# Side-chain recognition in a minibinder for the immunity protein CdiI

The target is the ribonuclease toxin immunity protein CdiI from Gammaproteobacteria, or possibly one domain of it: MSDNFRVVLDDKFLPVQVFFNAIPDRRFIDTLMAFESGSGAGFNDACCSFPGEEEFDEEPLTGVEFAIKDEKVVIGSQDFLWVLEKACKAYLDDYPSMADQIAELLPKIRAKVSSLI

The starting design is a minibinder of 73 residues: DRNFIFTYDKKTGRAKIYYLDDDGKEYVYELNPDVSPRVIKFLLSMSKSKYDSKIIRIVLMLLLKKGYIKKIN

Predicted complex (target, then binder):
């Protein structure tokens, strides 16, 4: 694994930074499209979940939950969007041709996340 | 059957991580002494079950980047 991380964050956000670094390059745009639809994603043991994705008997989510198995953190919309923008910037350093598509997706993701939290 | 083991030597106060990759190769890391309790708690939790090797490698590389561990083998 190279030293090129998509994001490196404060230690309280360990599950968040692991999730964004675990997204394969070929799945990055698909993951943004899931976020636009209000859906999370999972890659190996790392996953994220949006409000409304809870199981029948689970507590309602108050933000976006990131987990590595049982290690979980819930973050609000501002933190989620800030990290997402950092991850997109890093992705675009490697895939600059995707800039227009990401620029189209980000406002839609912002609107969706703000509506759910 | 765990592939990530976090140990603590009470006499020295030094902690080590043992990682066994999918090819059977062992990696050993030592934690720097000033690592925060939050990181230590996270590593203890990780050592309780088996994780996908990709996730372990991401965690180890992040800890190396942050200067929290060093490879000793």
């Amino acid at each position: 694994m190279s030293d090129n991380f998509r994001v490196v964050l404060d230690d309280k956000f360990l599950p968040v930074q692991v999730f964004f670094n675990a997204i394969p390059d070929r799945r990055f745009i698909d993951t943004l499209m899931a976020f636009e639809s209000g859906s999370g994603a999972g890659f190996n043991d790392a996953c994220c979940s949006f409000p409304g994705e809870e199981e029948f008997d689970e507590e309602p989510l108050t933000g976006v939950e990131f987990a590595i198995k049982d290690e979980k953190v819930v973050i609000g919309s501002q933190d989620f969007l800030w990290v997402l923008e950092k991850a997109c910037k890093a992705y675009l350093d490697d895939y600059p041709s995707m800039a227009d598509q990401i620029a189209e997706l980000l406002p839609k993701i912002r609107a969706k996340v703000s509506s759910l939290i | 059957d765990r592939n990530f083991i976090f140990t603590y030597d009470k006499k020295t106060g030094r902690a080590k991580i043992y990682y066994l990759d999918d090819d059977g190769k062992e990696y050993v890391y030592e934690l720097n002494p000033d690592v925060s309790p939050r990181v230590i708690k996270f590593l203890l939790s990780m050592s309780k079950s088996k994780y996908d090797s990709k996730i372990i490698r991401i965690v180890l590389m992040l800890l190396l980047k942050k200067g929290y561990i060093k490879k000793i083998n």

The site combines the target's N-terminal loop region, including M1, F5, L9, D11 and K12, with a helical surface formed by L14, Q17, V18, N21 and A22. Beside these lie N44, D45 and the stretch from I68 to E71. The binder meets this surface with two helices and nearby loops.

All structures and outcomes here are computed, and none has been checked by experiment. Each design is compared with the working design, the best found up to that point, and every replacement is in the binder.

## 1. M61N/L62Y

With M61N/L62Y, the binder is predicted to bind far worse and is set aside. Both positions lie in its second helix, where M61 rests against the target's M1 and F5, and L62 against F5 and Q17. N61 only grazes F5, while Y62 turns to the target's D11 and L14. The whole binder shifts, and its R38 and V39 lose their hold on that end of the site. New salt bridges to the target's D70 and E71 evidently do not compensate. The two replacements cannot be judged separately.

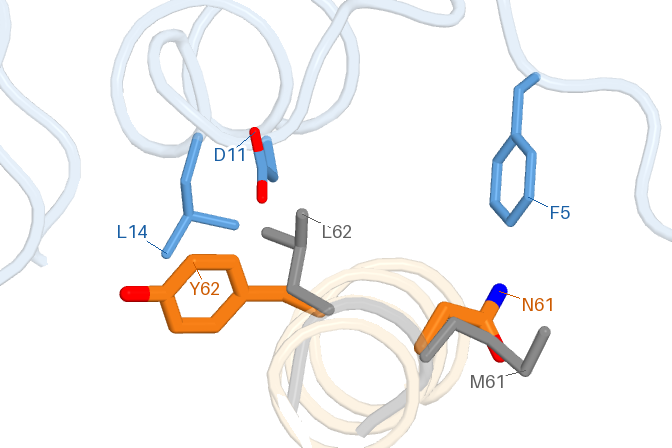
M61N/L62Y near the target's F5, D11 and L14, with the old binder laid onto the new pose, old side chains gray, new ones orange and target residues blue. Here and below, any dashes link polar atoms that lie close in one sampled model; the text counts only contacts that most of the models share.

## 2. R38L

R38L leaves predicted binding about the same and is not kept. In the first helix, R38 lies against the target's D11 and K12, whereas leucine retains only K12. New contacts may offset the loss, including a hydrogen bond from binder S36 to target D11 and a salt bridge from binder K41 to target E71.

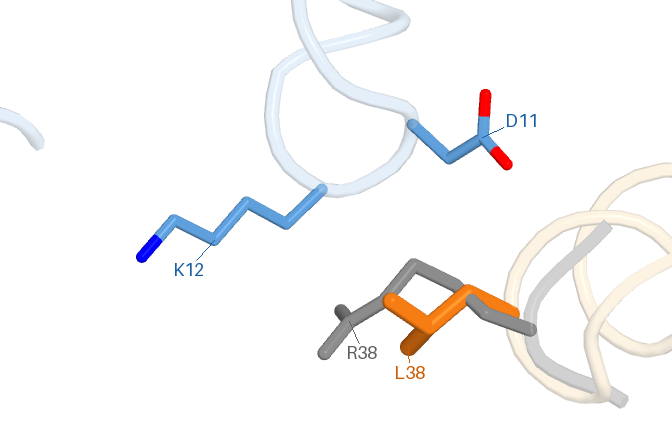
R38L beside the target's D11 and K12.

## 3. Y51R

The Y51R design is predicted to bind far worse and is dropped. The tyrosine, in a binder loop, lies against the target's D45, I68 and K69. Arginine keeps K69, hydrogen-bonds to the backbone of I68 and forms a salt bridge with D70, but gives up packing against D45 and I68. Binder K54 also stops packing against target A22. A broad ring probably suits this surface better than a flexible, charged chain.

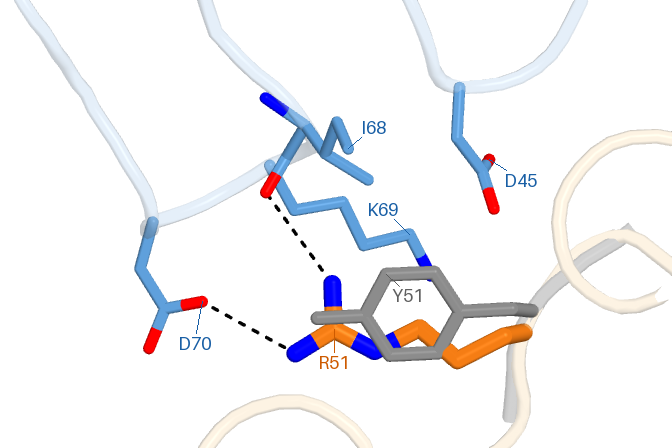
Y51R with the target's D45, I68, K69 and D70.

## 4. K66N

K66N gives a design predicted to bind far worse, so lysine stays. From the second helix, K66 donates a hydrogen bond to the backbone of the target's L9 and forms a salt bridge with D11. The shorter, neutral asparagine makes neither and merely brushes V8, L9 and Q17. Binder Y68 loses its hydrogen bond to D11 as well, although S36 gains one.

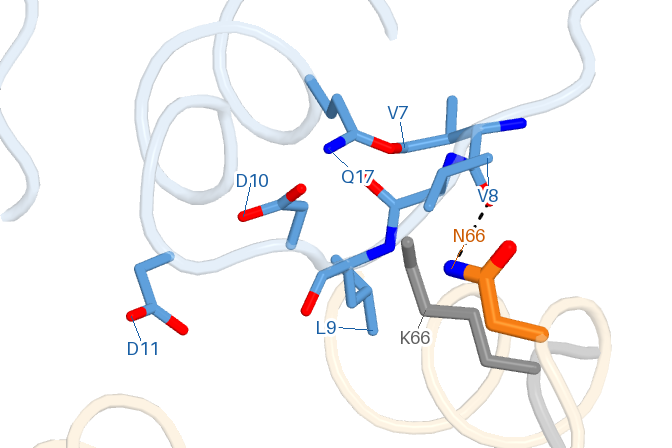
K66N near the target's V8, L9, D11 and Q17.

## 5. K66T

The K66T design is also predicted to bind far worse and is discarded. Threonine makes only glancing contact with the target's V8 and L9, and both of lysine's polar bonds disappear. Binder Y68 again loses its hydrogen bond to target D11, and R38 its contact there. The inference is that this position needs length and positive charge, which a small polar group cannot supply.

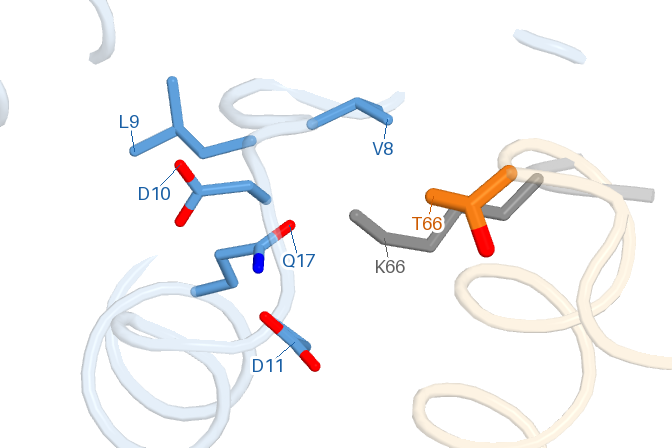
K66T near the target's V8, L9 and D11.

## 6. I58W

With I58W, the design is predicted to bind far worse, and isoleucine is retained. I58, in the second helix, fits against the target's helical residues V18, N21 and A22. The variant cannot be placed reliably, so its contacts are unknown. Tryptophan is plausibly too bulky for the space between the helices.

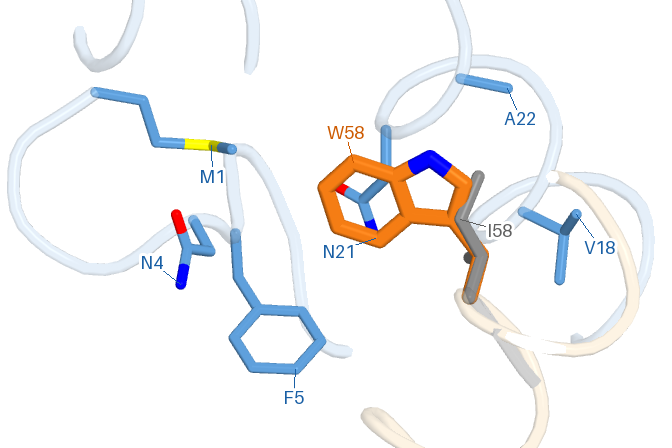
I58W with the target's F5, V18, N21 and A22.

## 7. L62F/K66Q

The pair L62F/K66Q is predicted to bind far worse and goes no further. F62 keeps the target's Q17 but exchanges F5 for D11 and L14, much as tyrosine did. Q66 skims V8 and L9 without lysine's hydrogen bond or salt bridge. That loss could be enough, given the other replacements at 66, so the cost of phenylalanine remains uncertain.

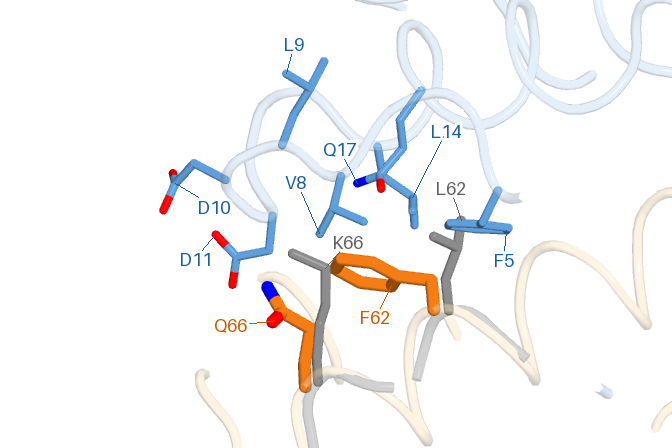
L62F/K66Q among the target's F5, V8, L9, D11, L14 and Q17.

## 8. L62E

L62E is predicted to bind far worse and is rejected. Leucine offers a nonpolar surface to the target's F5 and Q17, and with glutamate no dependable binding arrangement emerges. A likely reason is the cost of stripping water from a carboxylate beside an aromatic ring.

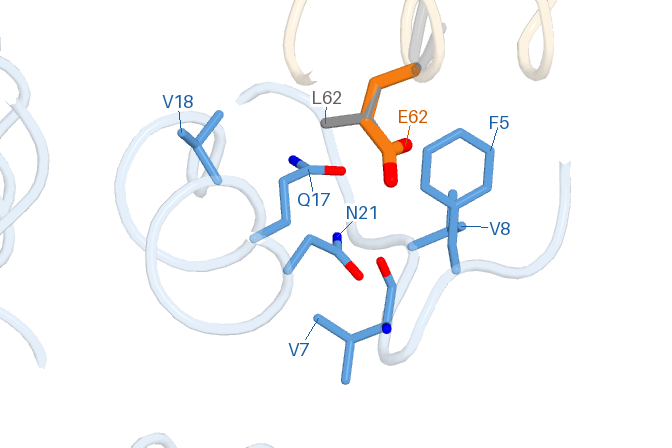
L62E laid onto the earlier design's pose, near the target's F5, Q17 and V18.

## 9. F42Y

The F42Y design is predicted to bind worse, and phenylalanine stays. From the first helix, F42 contacts the target's L14, I68 and E71. Tyrosine keeps L14 and E71 but trades I68 for P15, while binder R38 loses contact with target D11. The added hydroxyl may push the ring out of its preferred nonpolar seat.

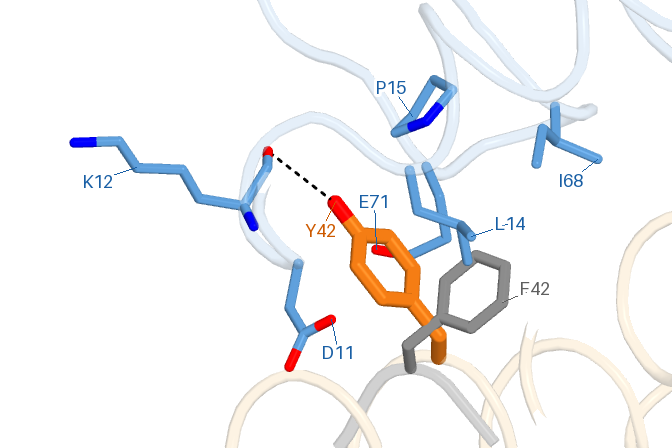
F42Y with the target's L14, P15, I68 and E71.

## 10. M61S

With M61S, the binder is predicted to bind better, and this becomes the working design. Methionine touches the target's M1 and F5, while serine keeps only F5. The contacts do not explain the gain, though a small side chain may leave more room for the target's N-terminus.

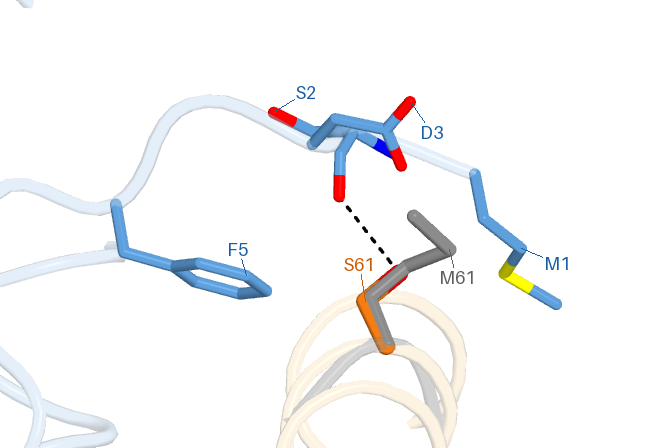
M61S beside the target's M1, S2 and F5.

## 11. R38L

Made in the design carrying S61, R38L is predicted to bind worse and is not adopted. Leucine again keeps the target's K12 and loses D11. As before, binder K65 gains contact with target V8, but the new polar bonds from binder S36 and K41 do not appear. Their absence may explain why a previously neutral replacement now has a cost.

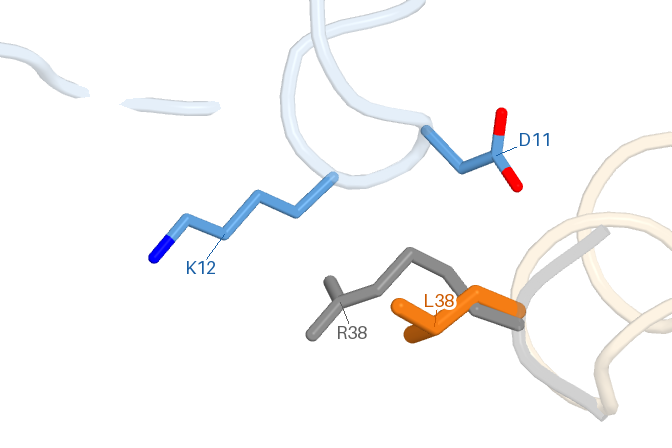
R38L next to the target's D11 and K12.

## 12. F42A

The F42A design is predicted to bind far worse and is abandoned. Alanine removes the ring that spans the target's L14, I68 and E71, and the binder's position becomes uncertain. A methyl group presumably leaves too much of this patch uncovered.

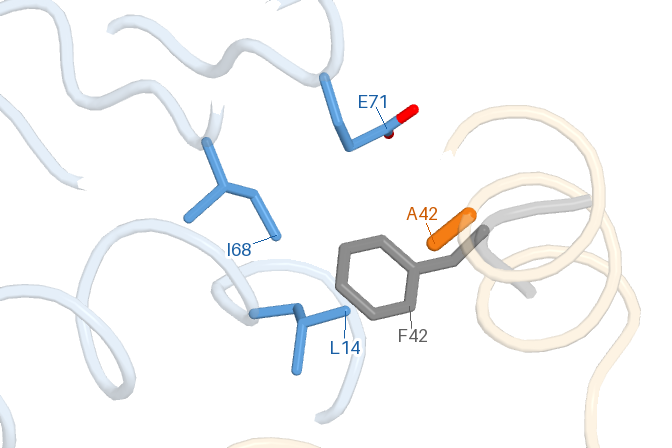
F42A with the target's L14, I68 and E71.

## 13. K41R/Y51F

K41R/Y51F is predicted to bind about as well as the working design, and neither replacement is kept. At position 41 in the first helix, arginine, like lysine, is only marginally in contact with the target's E71. F51 preserves tyrosine's contacts with the target's D45, I68 and K69, suggesting that the hydroxyl is dispensable.

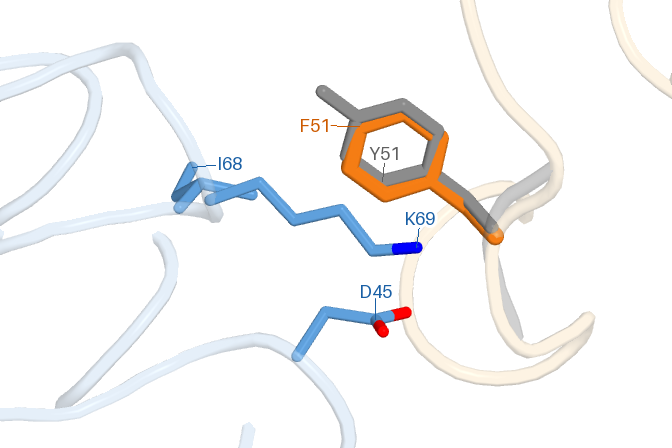
Y51F with the target's D45, I68 and K69.

## 14. R38P

With R38P, the design is predicted to bind far worse, so arginine remains. Proline keeps the target's D11 but loses K12, and binder S36 gains a hydrogen bond to D11. These modest changes hardly account for so large an effect. Proline's rigid backbone and missing amide hydrogen may disturb the first helix.

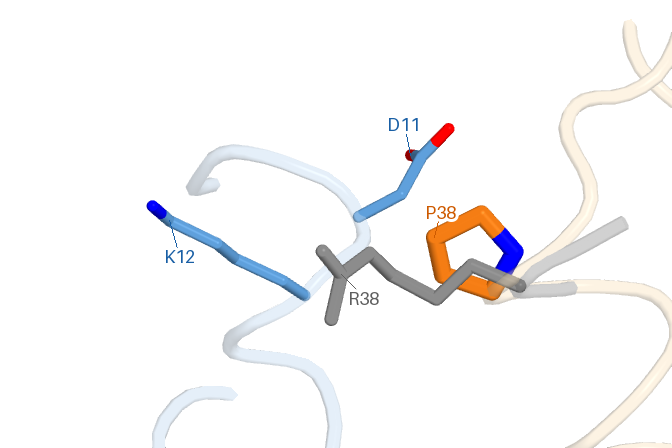
R38P beside the target's D11 and K12.

## 15. F42I/Y51F

The F42I/Y51F design is predicted to bind far worse and is set aside. I42 touches the target's L14 and E71 but misses I68, and binder S45 loses its hydrogen bond and packing with E71. F51 keeps its usual partners. Suspicion therefore falls on the shorter, branched isoleucine, although it is not tested alone.

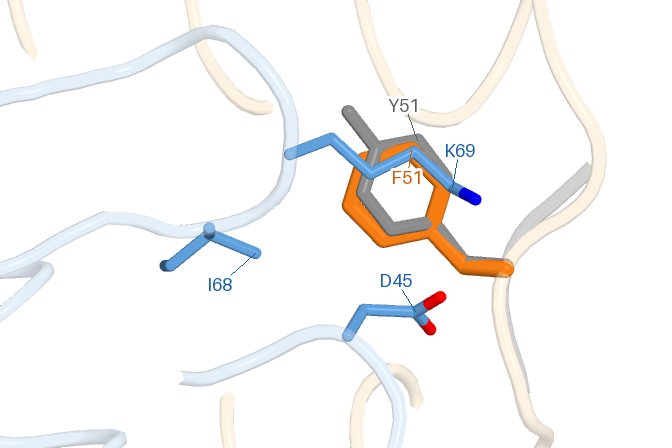
Y51F, from the F42I/Y51F design, with the target's D45, I68 and K69.

## 16. Y29F/Y51F

Y29F/Y51F is predicted to bind better, and both replacements enter the working design. Y29, in the third strand, has no lasting contact with the target, whereas F29 meets the target's M1, as do binder Y27 and L64. F51 still lies against the target's D45, I68 and K69. A more nonpolar cradle for the methionine is a plausible source of the gain, but neither replacement is isolated.

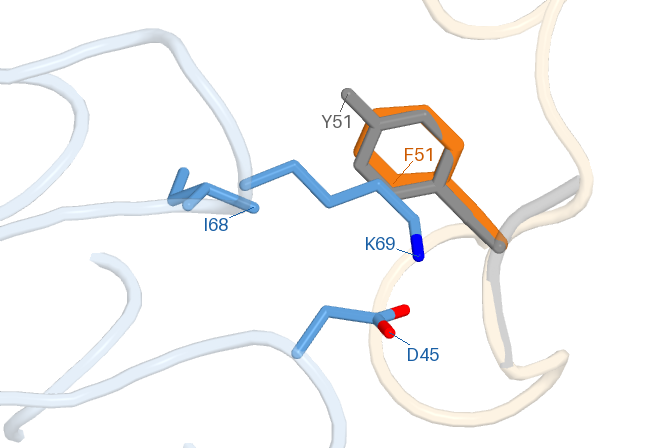
Y51F, from the Y29F/Y51F design, with the target's D45, I68 and K69.

## What the target favors

The best design overall carries Y29F/Y51F/M61S: DRNFIFTYDKKTGRAKIYYLDDDGKEYVFELNPDVSPRVIKFLLSMSKSKFDSKIIRIVLSLLLKKGYIKKIN

It is predicted to bind far better than the starting design, and its interface is modelled with confidence. The target's M1 is surrounded by binder Y19, Y27, F29, R57, L60 and L64, and binder S61 hydrogen-bonds to the backbone of target S2.

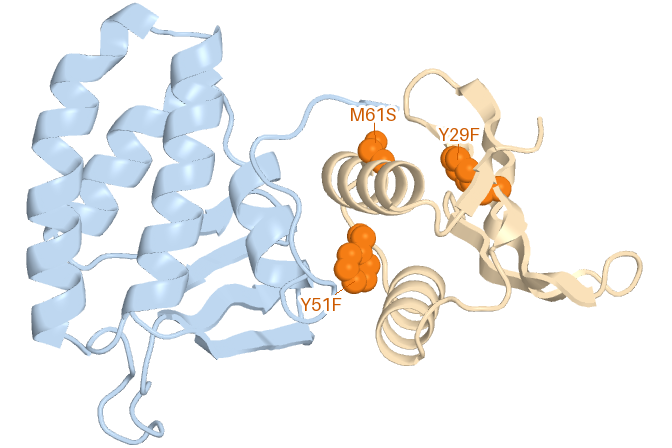
The final complex, with the target pale blue, the binder pale orange and side chains that differ from the start as orange spheres.

The predictions favor a closely fitted nonpolar center. Binder position 42 does best with phenylalanine against the target's L14 and I68, and position 51 with an aromatic ring against D45, I68 and K69. Moderate aliphatic side chains suit position 58, facing the target's V18 and A22, and position 62, facing F5 and Q17.

At the edge, the predictions favor lysine at 66 to engage the target's L9 backbone and D11, with arginine at 38 alongside. Near the target's N-terminus they favor a small serine at 61 and, less certainly, phenylalanine at 29.

They argue against shrinking or hydroxylating F42, arginine at 51, tryptophan at 58, negative charge at 62, shorter neutral residues at 66 and proline at 38. New polar bonds alone are a poor guide, since several designs gain them while losing established packing and are predicted to bind worse.